A minibinder for an Arc family DNA-binding protein, worked through trial by trial

One aspartate stands out on this target site, an acidic side chain at one end of a helical surface made mostly of leucine, isoleucine, threonine and arginine. The target is an Arc family DNA-binding protein from Acetobacter, and the sequence used may be a single domain of it. The binder is a 64-residue minibinder.

Target sequence: MSESDSQFRIRLPSPLKAKVEKSAADNGRSLNSEIVIRLAREPTDNGKLMDFLREEAAELEAQIPGIKWELDQAHKRLGEMITTLTETDQPVTDDKIALLQTQTRFYRARLEEAESRLRRIRRVIEE
Starting binder: SKKRKEVIRKLHELSKKANSETSSVILRAIRKLIRMDDPDFDEEEGEKIVKKVEEKVEEEEERR

Backbone model:
């Protein structure tokens, strides 16, 4: 049962957050309950929240190809180092190994975060 | 040795498919293998590591 209420993080523009907080107070509900009720309603023009979510998804969709490109470049640089090491006797410094591995880890983590956020937003929009 | 170099190359290809946590573990293993002297390399352990990582990456892809 603990997993029946899933959690995700979203950014709300301050004016929209304020309006939803006021509506929640007017209805005697918490912010979380007000959001859940609005999302659970029959499909209609629940316009501003869904527009916000669609805009956030579009921003992520635009960013992800660039992150993928940076990760691909990091993989290529690491692969070139590995090829040099395995096909020659030339040493590579610990600093260079650490740099290339750090770049790869950074962009991998960034990609996972962006894709996970996009997937969660899409689940809300497209159900 | 040839086998050590082969293991390094295989692990690098697997790291590209892995999630962030698994990729970090794989990259640390690659660093250790790069710094290792050939007489210290255990070919059976290297193959075991590759197989274990392959299974982990396959599990991650199935969960996607």
């Amino acid at each position: 049962m603990s997993e029946s209420d899933s959690q995700f993080r979203i950014r709300l523009p301050s004016p929209l957050k304020a309006k939803v907080e006021k509506s929640a107070a007017d209805n005697g509900r918490s912010l979380n309950s007000e959001i859940v009720i609005r999302l659970a309603r029959e499909p209609t023009d629940n316009g501003k929240l869904m527009d916000f979510l669609r805009e956030e998804a579009a921003e992520l969709e635009a960013q992800i190809p660039g992150i993928k490109w940076e990760l691909d470049q990091a993989h290529k640089r690491l692969g070139e180092m590995i090829t040099t090491l395995t096909e020659t006797d030339q040493p590579v410094t610990d600093d260079k190994i650490a740099l290339l591995q750090t770049q790869t880890r950074f962009y991998r983590a960034r990609l996972e975060e962006a894709e996970s956020r996009l997937r969660r937003i899409r689940r809300v929009i497209e159900e | 040795s040839k086998k050590r170099k082969e293991v390094i190359r295989k692990l690098h290809e697997l790291s590209k498919k892995a999630n962030s946590e698994t990729s970090s573990v794989i990259l640390r293993a690659i660093r250790k293998l790069i710094r290792m002297d050939d007489p210290d390399f255990d070919e059976e352990e290297g193959e075991k590591i590759v197989k274990k990582v392959e299974e982990k990456v396959e599990e991650e892809e199935e969960r996607r």

That aspartate is the target's Asp94, and the starting binder meets it with two arginines, Arg31 and Arg35, both on helix 2. Further along helix 2, Leu27 packs on the target's Gln101 and Thr104. Helix 1 supplies Lys5 at Thr86, Ile8 at Ile82, and His12 over Leu78, Gly79 and Ile82. The loop between the helices lies near Arg108 and Glu112. All structures and binding outcomes here are computer predictions; none has been measured.

What should follow from two edits, isoleucine 8 to valine on helix 1 and asparagine 19 to aspartate in the loop? Predicted affinity decreases, and the current lead stays the starting design. Ile8 packs on the target's Ile82, while Asn19 only grazes Arg108 and Glu112. The variant's pose is too uncertain to read new contacts. Valine's smaller nonpolar surface may contribute, but the edits are not separated.

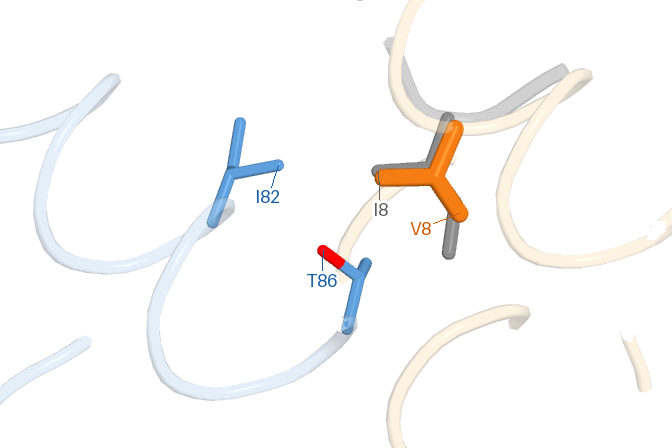
The isoleucine 8 to valine edit, with the old side chain in gray, the new one in orange and the target's Ile82 and Thr86 in blue. The close-ups each come from a single predicted structure, whose polar contacts are dashed; the text follows the consensus of the predictions, so the two can differ.

What if lysine 5 to serine, on helix 1, is paired with alanine 18 to aspartate in the loop? Predicted affinity is much lower, so neither edit is kept. Lys5 packs on the target's Thr86 and its side chain hydrogen-bonds to that residue's backbone; Ala18 offers a backbone hydrogen bond to Arg108. No reliable pose shows what replaces them. Serine is far shorter than lysine, so it probably cannot reach Thr86 as well.

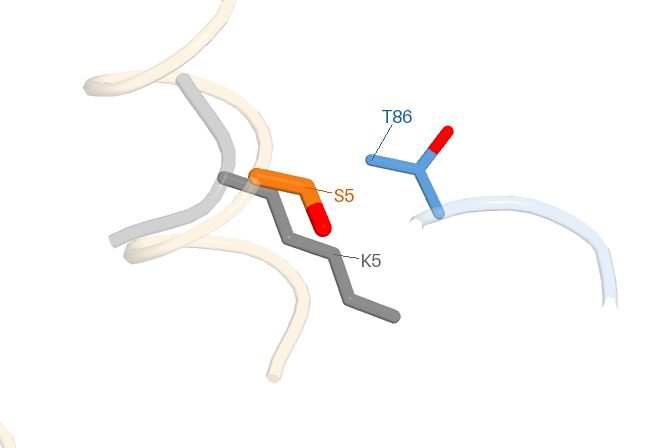
The lysine 5 to serine edit beside the target's Thr86.

How does the binder respond to three edits together: asparagine 19 to glutamine in the loop, and arginine 31 to histidine and arginine 35 to tyrosine on helix 2? Predicted affinity falls, and the current lead is unchanged. Both arginines form salt bridges with the target's Asp94, and Arg31 also packs on Ile97. The model gives no dependable view of the new side chains, so the drop cannot be assigned to any one edit.

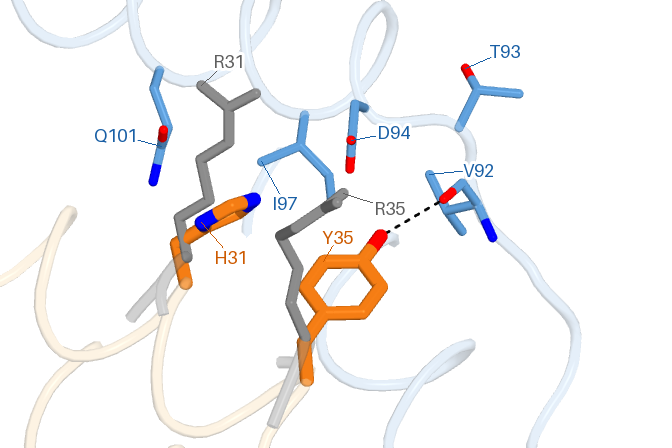
The arginine 31 to histidine and arginine 35 to tyrosine edits, near the target's Val92, Thr93, Asp94, Ile97 and Gln101.

Can larger side chains on helix 2 do better, with leucine 27 to arginine and arginine 31 to tryptophan, alongside isoleucine 8 to valine on helix 1? The answer is lower predicted affinity, and the lead stands. Leu27 packs on the target's Gln101 and Thr104, and also makes a backbone hydrogen bond to Gln101. Putting a charge in place of that nonpolar side chain is a plausible cost, though the pose is unclear and three edits are mixed.

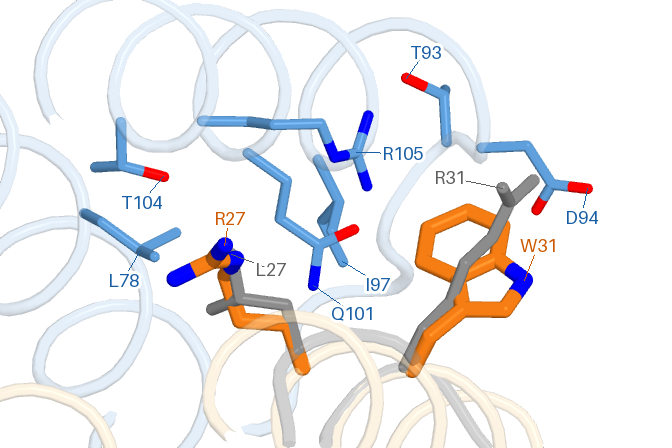
The leucine 27 to arginine and arginine 31 to tryptophan edits, near the target's Leu78, Thr93, Asp94, Ile97, Gln101, Thr104 and Arg105.

Next come lysine 16 to arginine, at the end of helix 1, and arginine 31 to valine on helix 2. Does the pair help? Predicted affinity is again lower than the lead's. Lys16 packs on the target's His75 and makes a backbone hydrogen bond to Arg108, while Arg31 serves Asp94 and Ile97. Arginine keeps the positive charge at 16, so charge loss there is not the explanation. Without a trustworthy pose, the contacts leave the cause open.

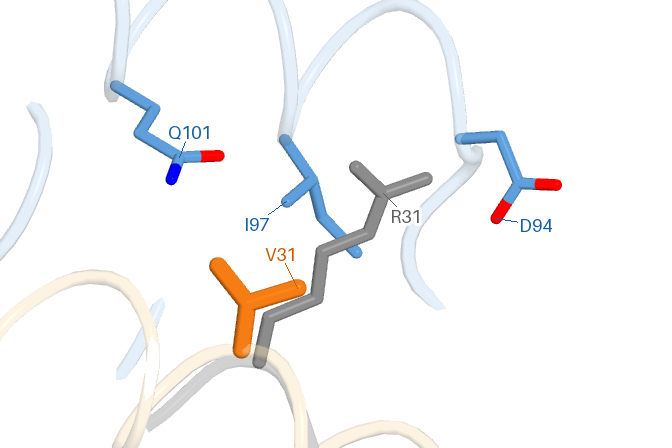
The arginine 31 to valine edit, near the target's Asp94, Ile97 and Gln101.

Would an aromatic ring suit position 31 if the loop changes too, with arginine 31 to tyrosine and alanine 18 to glycine? This pair decreases predicted affinity, and both edits are dropped. Ala18 holds the target's Arg108 through its backbone, a bond that glycine could in principle also make. The new arrangement is not resolved with confidence, so neither edit can be singled out.

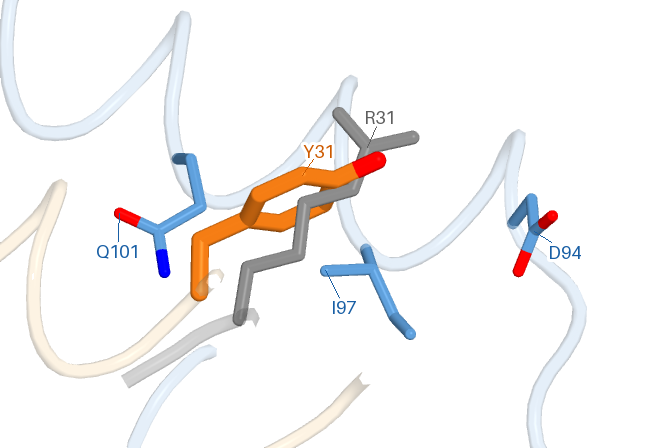
The arginine 31 to tyrosine edit, near the target's Asp94, Ile97 and Gln101.

What about asparagine 19 to lysine in the loop, with serine 23 to methionine and arginine 31 to lysine on helix 2? Predicted affinity increases, and all three edits carry forward into a new lead. Ser23 has no steady partner, whereas Met23 packs on the target's Thr104 and Arg108. Lys31 gives up the salt bridge with Asp94 but still packs on Ile97; Lys19 only skims Glu112. Methionine's longer nonpolar side chain is a likely contributor, though the trial does not isolate it.

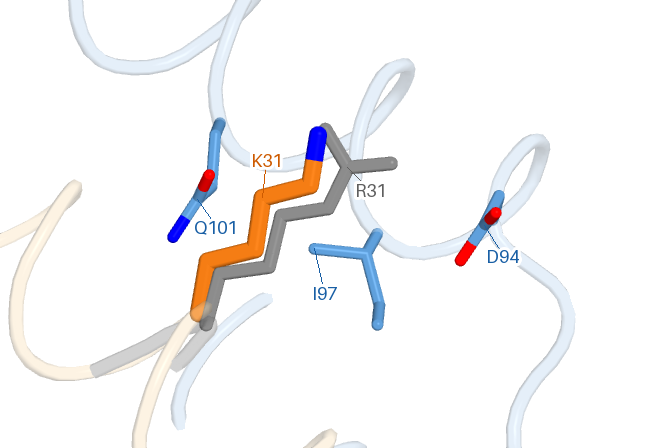
The arginine 31 to lysine edit, near the target's Asp94, Ile97 and Gln101.

Starting from that lead, how do leucine 27 to methionine and isoleucine 30 to phenylalanine, both on helix 2, fare? Predicted affinity drops sharply. Leu27 packs on the target's Gln101, Thr104 and Arg105, while Ile30 makes only slight contact with Ile82 and Gln101. No firm pose emerges for the variant. Phenylalanine's bulk may fit poorly at 30, but that remains a guess while two edits move together.

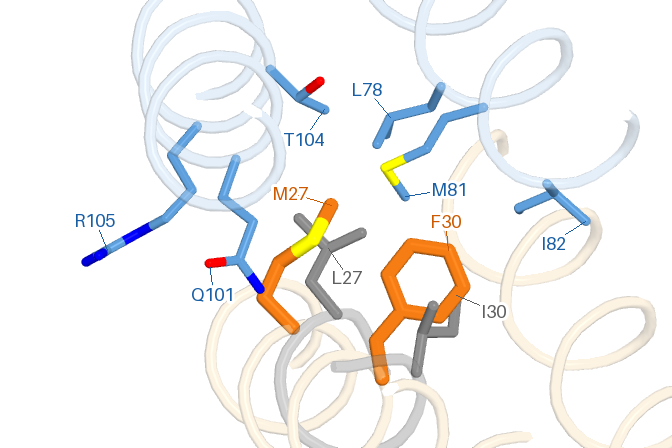
The leucine 27 to methionine and isoleucine 30 to phenylalanine edits, near the target's Leu78, Met81, Ile82, Gln101, Thr104 and Arg105.

Does histidine 12 to methionine on helix 1, joined with isoleucine 30 to tyrosine on helix 2, change the picture? Predicted affinity is far lower, and the lead holds. His12 packs on the target's His75, Leu78, Gly79 and Ile82, and its side chain hydrogen-bonds to the backbone of His75. Methionine cannot form that hydrogen bond, which may matter. Tyrosine at 30 adds bulk as well, and the uncertain pose does not apportion the loss.

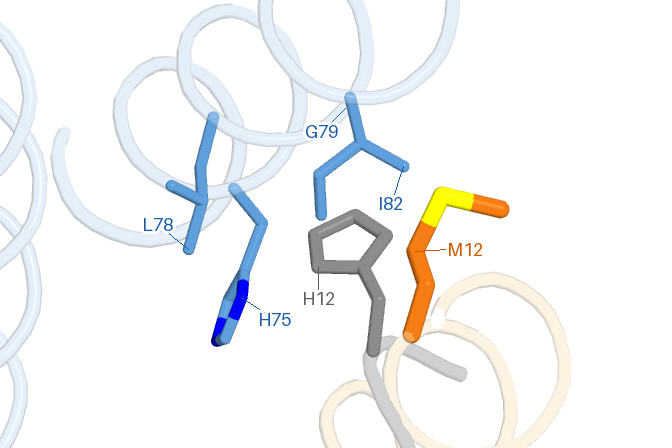
The histidine 12 to methionine edit, laid onto the earlier design's pose, near the target's His75, Leu78, Gly79 and Ile82.

What if leucine 27 to methionine returns, this time with serine 20 to valine at the start of helix 2? Predicted affinity rises, and both edits join the lead. Val20 keeps the backbone hydrogen bond to the target's Glu112 and adds packing on Ala109 and Glu112. Met27 retains every contact of Leu27. The gain comes even though His12 loses its contacts with His75. Valine's added nonpolar surface is a reasonable explanation.

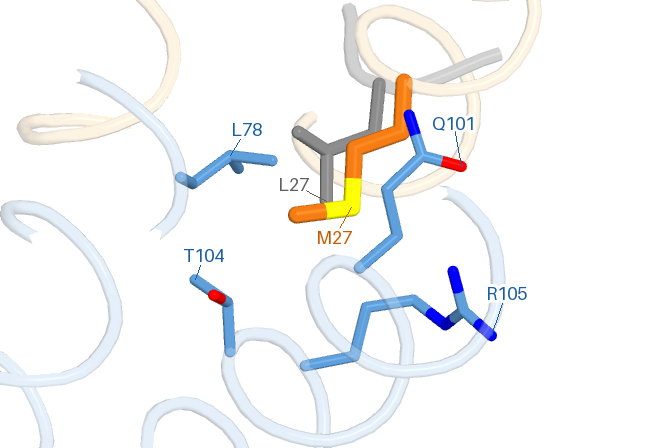
The leucine 27 to methionine edit, near the target's Leu78, Gln101, Thr104 and Arg105.

Can the end of helix 1 and the loop take lysine 16 to histidine and alanine 18 to glutamine? Predicted affinity decreases greatly, so the lead keeps Lys16 and Ala18. In the lead, Lys16 packs on the target's His75 and Ala18 makes its backbone hydrogen bond to Arg108. The variant has no pose worth interpreting. Histidine is shorter than lysine and usually uncharged, which may hurt, but glutamine's share is unknown.

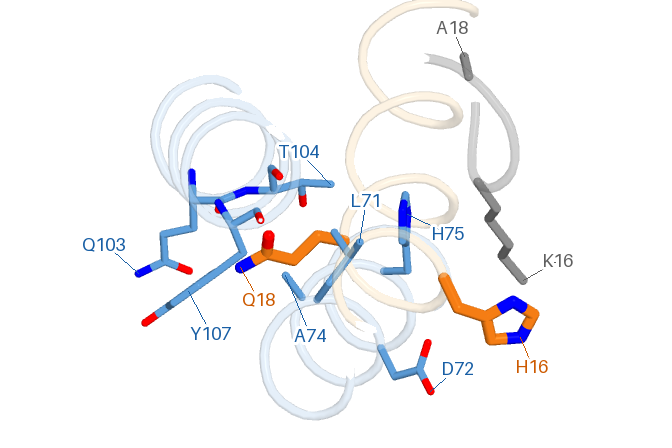
The alanine 18 to glutamine and lysine 16 to histidine edits, laid onto the earlier design's pose, near the target's Leu71, Asp72, Ala74, His75, Gln103, Thr104 and Tyr107.

What do serine 15 to tyrosine on helix 1 and isoleucine 34 to leucine on helix 2 do together? Predicted affinity is higher, and both edits are carried forward. Ser15 scarcely meets the target's His75; Tyr15 packs on His75, Leu78 and Thr104 and hydrogen-bonds to Thr104. Leu34 keeps its packing on Leu85 but loses Ile97. The contacts therefore point toward tyrosine, whose ring and hydroxyl offer both packing and polarity, without proving its share.

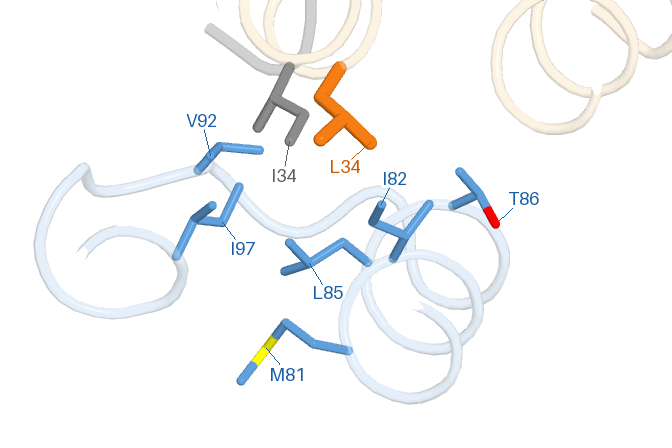
The isoleucine 34 to leucine edit, near the target's Met81, Ile82, Leu85, Thr86, Val92 and Ile97.

Is positive charge needed around the loop? Lysine 17 to leucine and lysine 19 to alanine put this to the test. Predicted affinity is essentially unchanged, and the lead keeps both lysines. Leu17 gains a backbone hydrogen bond to the target's Arg108, while Ala19 trades Lys19's packing on Glu112 for faint contact with Arg108 and Glu112. These small shifts may simply offset each other.

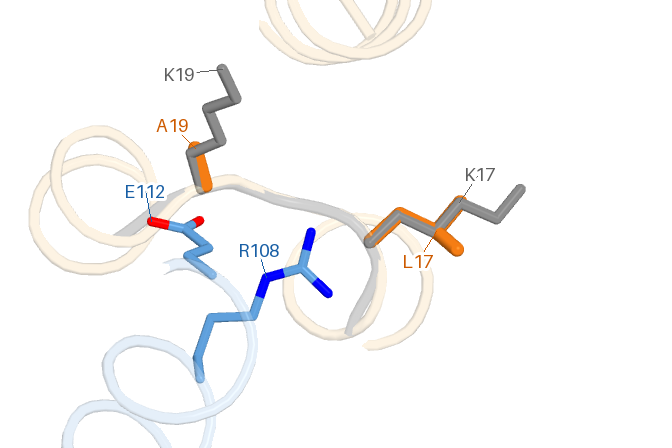
The lysine 19 to alanine and lysine 17 to leucine edits, near the target's Arg108 and Glu112.

How do valine 20 to aspartate and methionine 23 to tryptophan, both early in helix 2, compare with the lead? Predicted affinity is much lower. Trp23 reaches the same target residues as Met23: Thr104, Arg105 and Arg108. Asp20, however, loses Val20's packing on Ala109 and its backbone hydrogen bond to Glu112, and Tyr15 loses its hydrogen bond to Thr104. A negative charge near Glu112 is probably unfavorable, though tryptophan is not cleared.

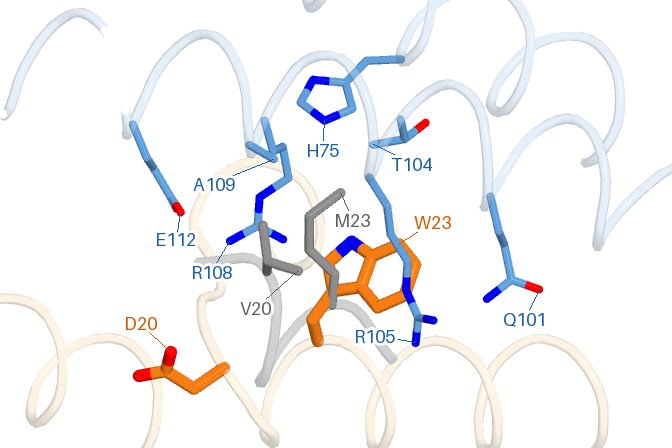
The methionine 23 to tryptophan and valine 20 to aspartate edits, near the target's His75, Gln101, Thr104, Arg105, Arg108, Ala109 and Glu112.

What follows from histidine 12 to asparagine on helix 1, plus valine 20 to alanine and arginine 35 to lysine on helix 2? Lower predicted affinity, with none of the three retained. Asn12 makes only weak contact where His12 packs on the target's Leu78 and Ile82. Ala20 keeps the backbone hydrogen bond to Glu112 but not the packing on Arg108 and Ala109. Lys35 preserves the salt bridge with Asp94. The smaller side chains at 12 and 20 likely cover less surface.

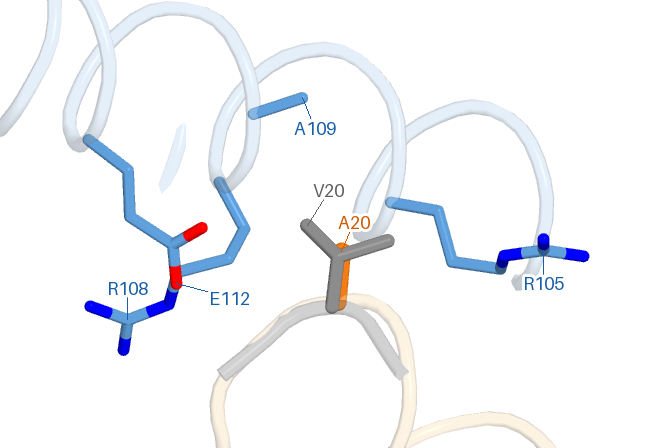
The valine 20 to alanine edit, near the target's Arg105, Arg108, Ala109 and Glu112.

Would lysine 19 to serine in the loop and lysine 31 to leucine on helix 2 shift the balance? Predicted affinity stays about level, and the lead is not replaced. Leu31 still packs on the target's Ile97 but forfeits Lys31's hydrogen bond to Gln101. Ser19 has only marginal contact with Glu112. Leucine's nonpolar side chain suits Ile97, which may compensate for the lost polar contact.

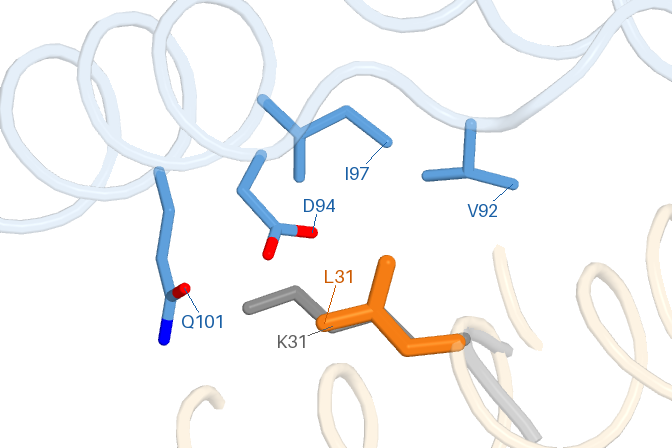
The lysine 31 to leucine edit, near the target's Val92, Asp94, Ile97 and Gln101.

Finally for Asp94, what if arginine 35 to glutamine on helix 2 is combined with lysine 17 to leucine on helix 1? Predicted affinity barely moves, and the lead stays put. Gln35 is uncharged and loses the salt bridge with the target's Asp94, but packs on Val92. Leu17, like Lys17, makes little contact with Arg108. The new packing may make up for the missing charge pair.

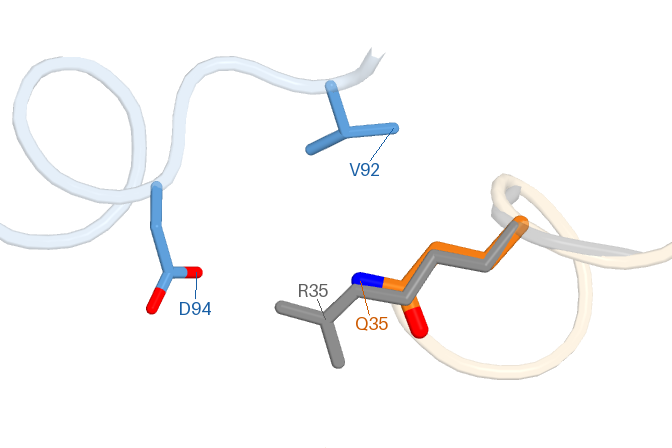
The arginine 35 to glutamine edit, near the target's Val92 and Asp94.

The best design is therefore the lead formed with Tyr15 and Leu34, which also carries Lys19, Val20, Met23, Met27 and Lys31. Its predicted affinity is much higher than the starting design's.

Final binder: SKKRKEVIRKLHELYKKAKVETMSVIMRAIKKLLRMDDPDFDEEEGEKIVKKVEEKVEEEEERR

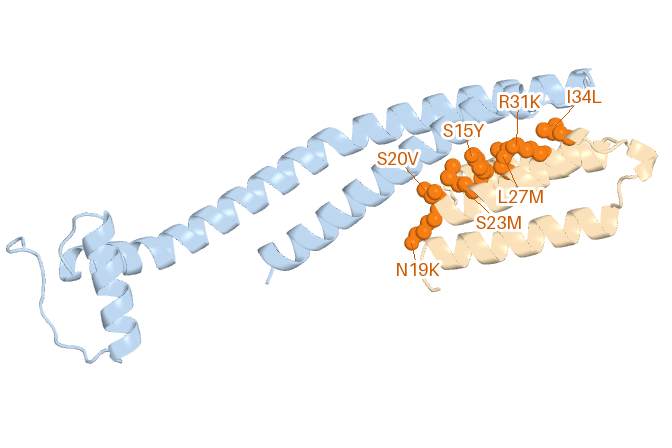
The whole final complex, with the target in pale blue, the binder in pale orange and the side chains that differ from the start as orange spheres.

What does this target want from a binder? The predictions favor nonpolar reach early in helix 2: valine at 20, against Ala109 and Arg108, and methionine at 23, against Thr104 and Arg108. Alanine or aspartate at 20 appears in poorer variants. At 27, methionine is compatible with a gain, while arginine appears only in a loss. On helix 1, tyrosine at 15 is favored for packing and a hydrogen bond near His75 and Thr104, and the best design keeps Lys5, Ile8, His12 and Lys16, since every trial that alters them scores lower in prediction.

Other positions look more forgiving. At 19, lysine, alanine and serine perform alike; at 31, lysine and leucine do. Even the salt bridge from Arg35 to Asp94 seems dispensable when glutamine takes its place. The predictions advise against bulky aromatics at 30 and changes to Ala18, although those edits always came with others, so their separate effects remain unsettled.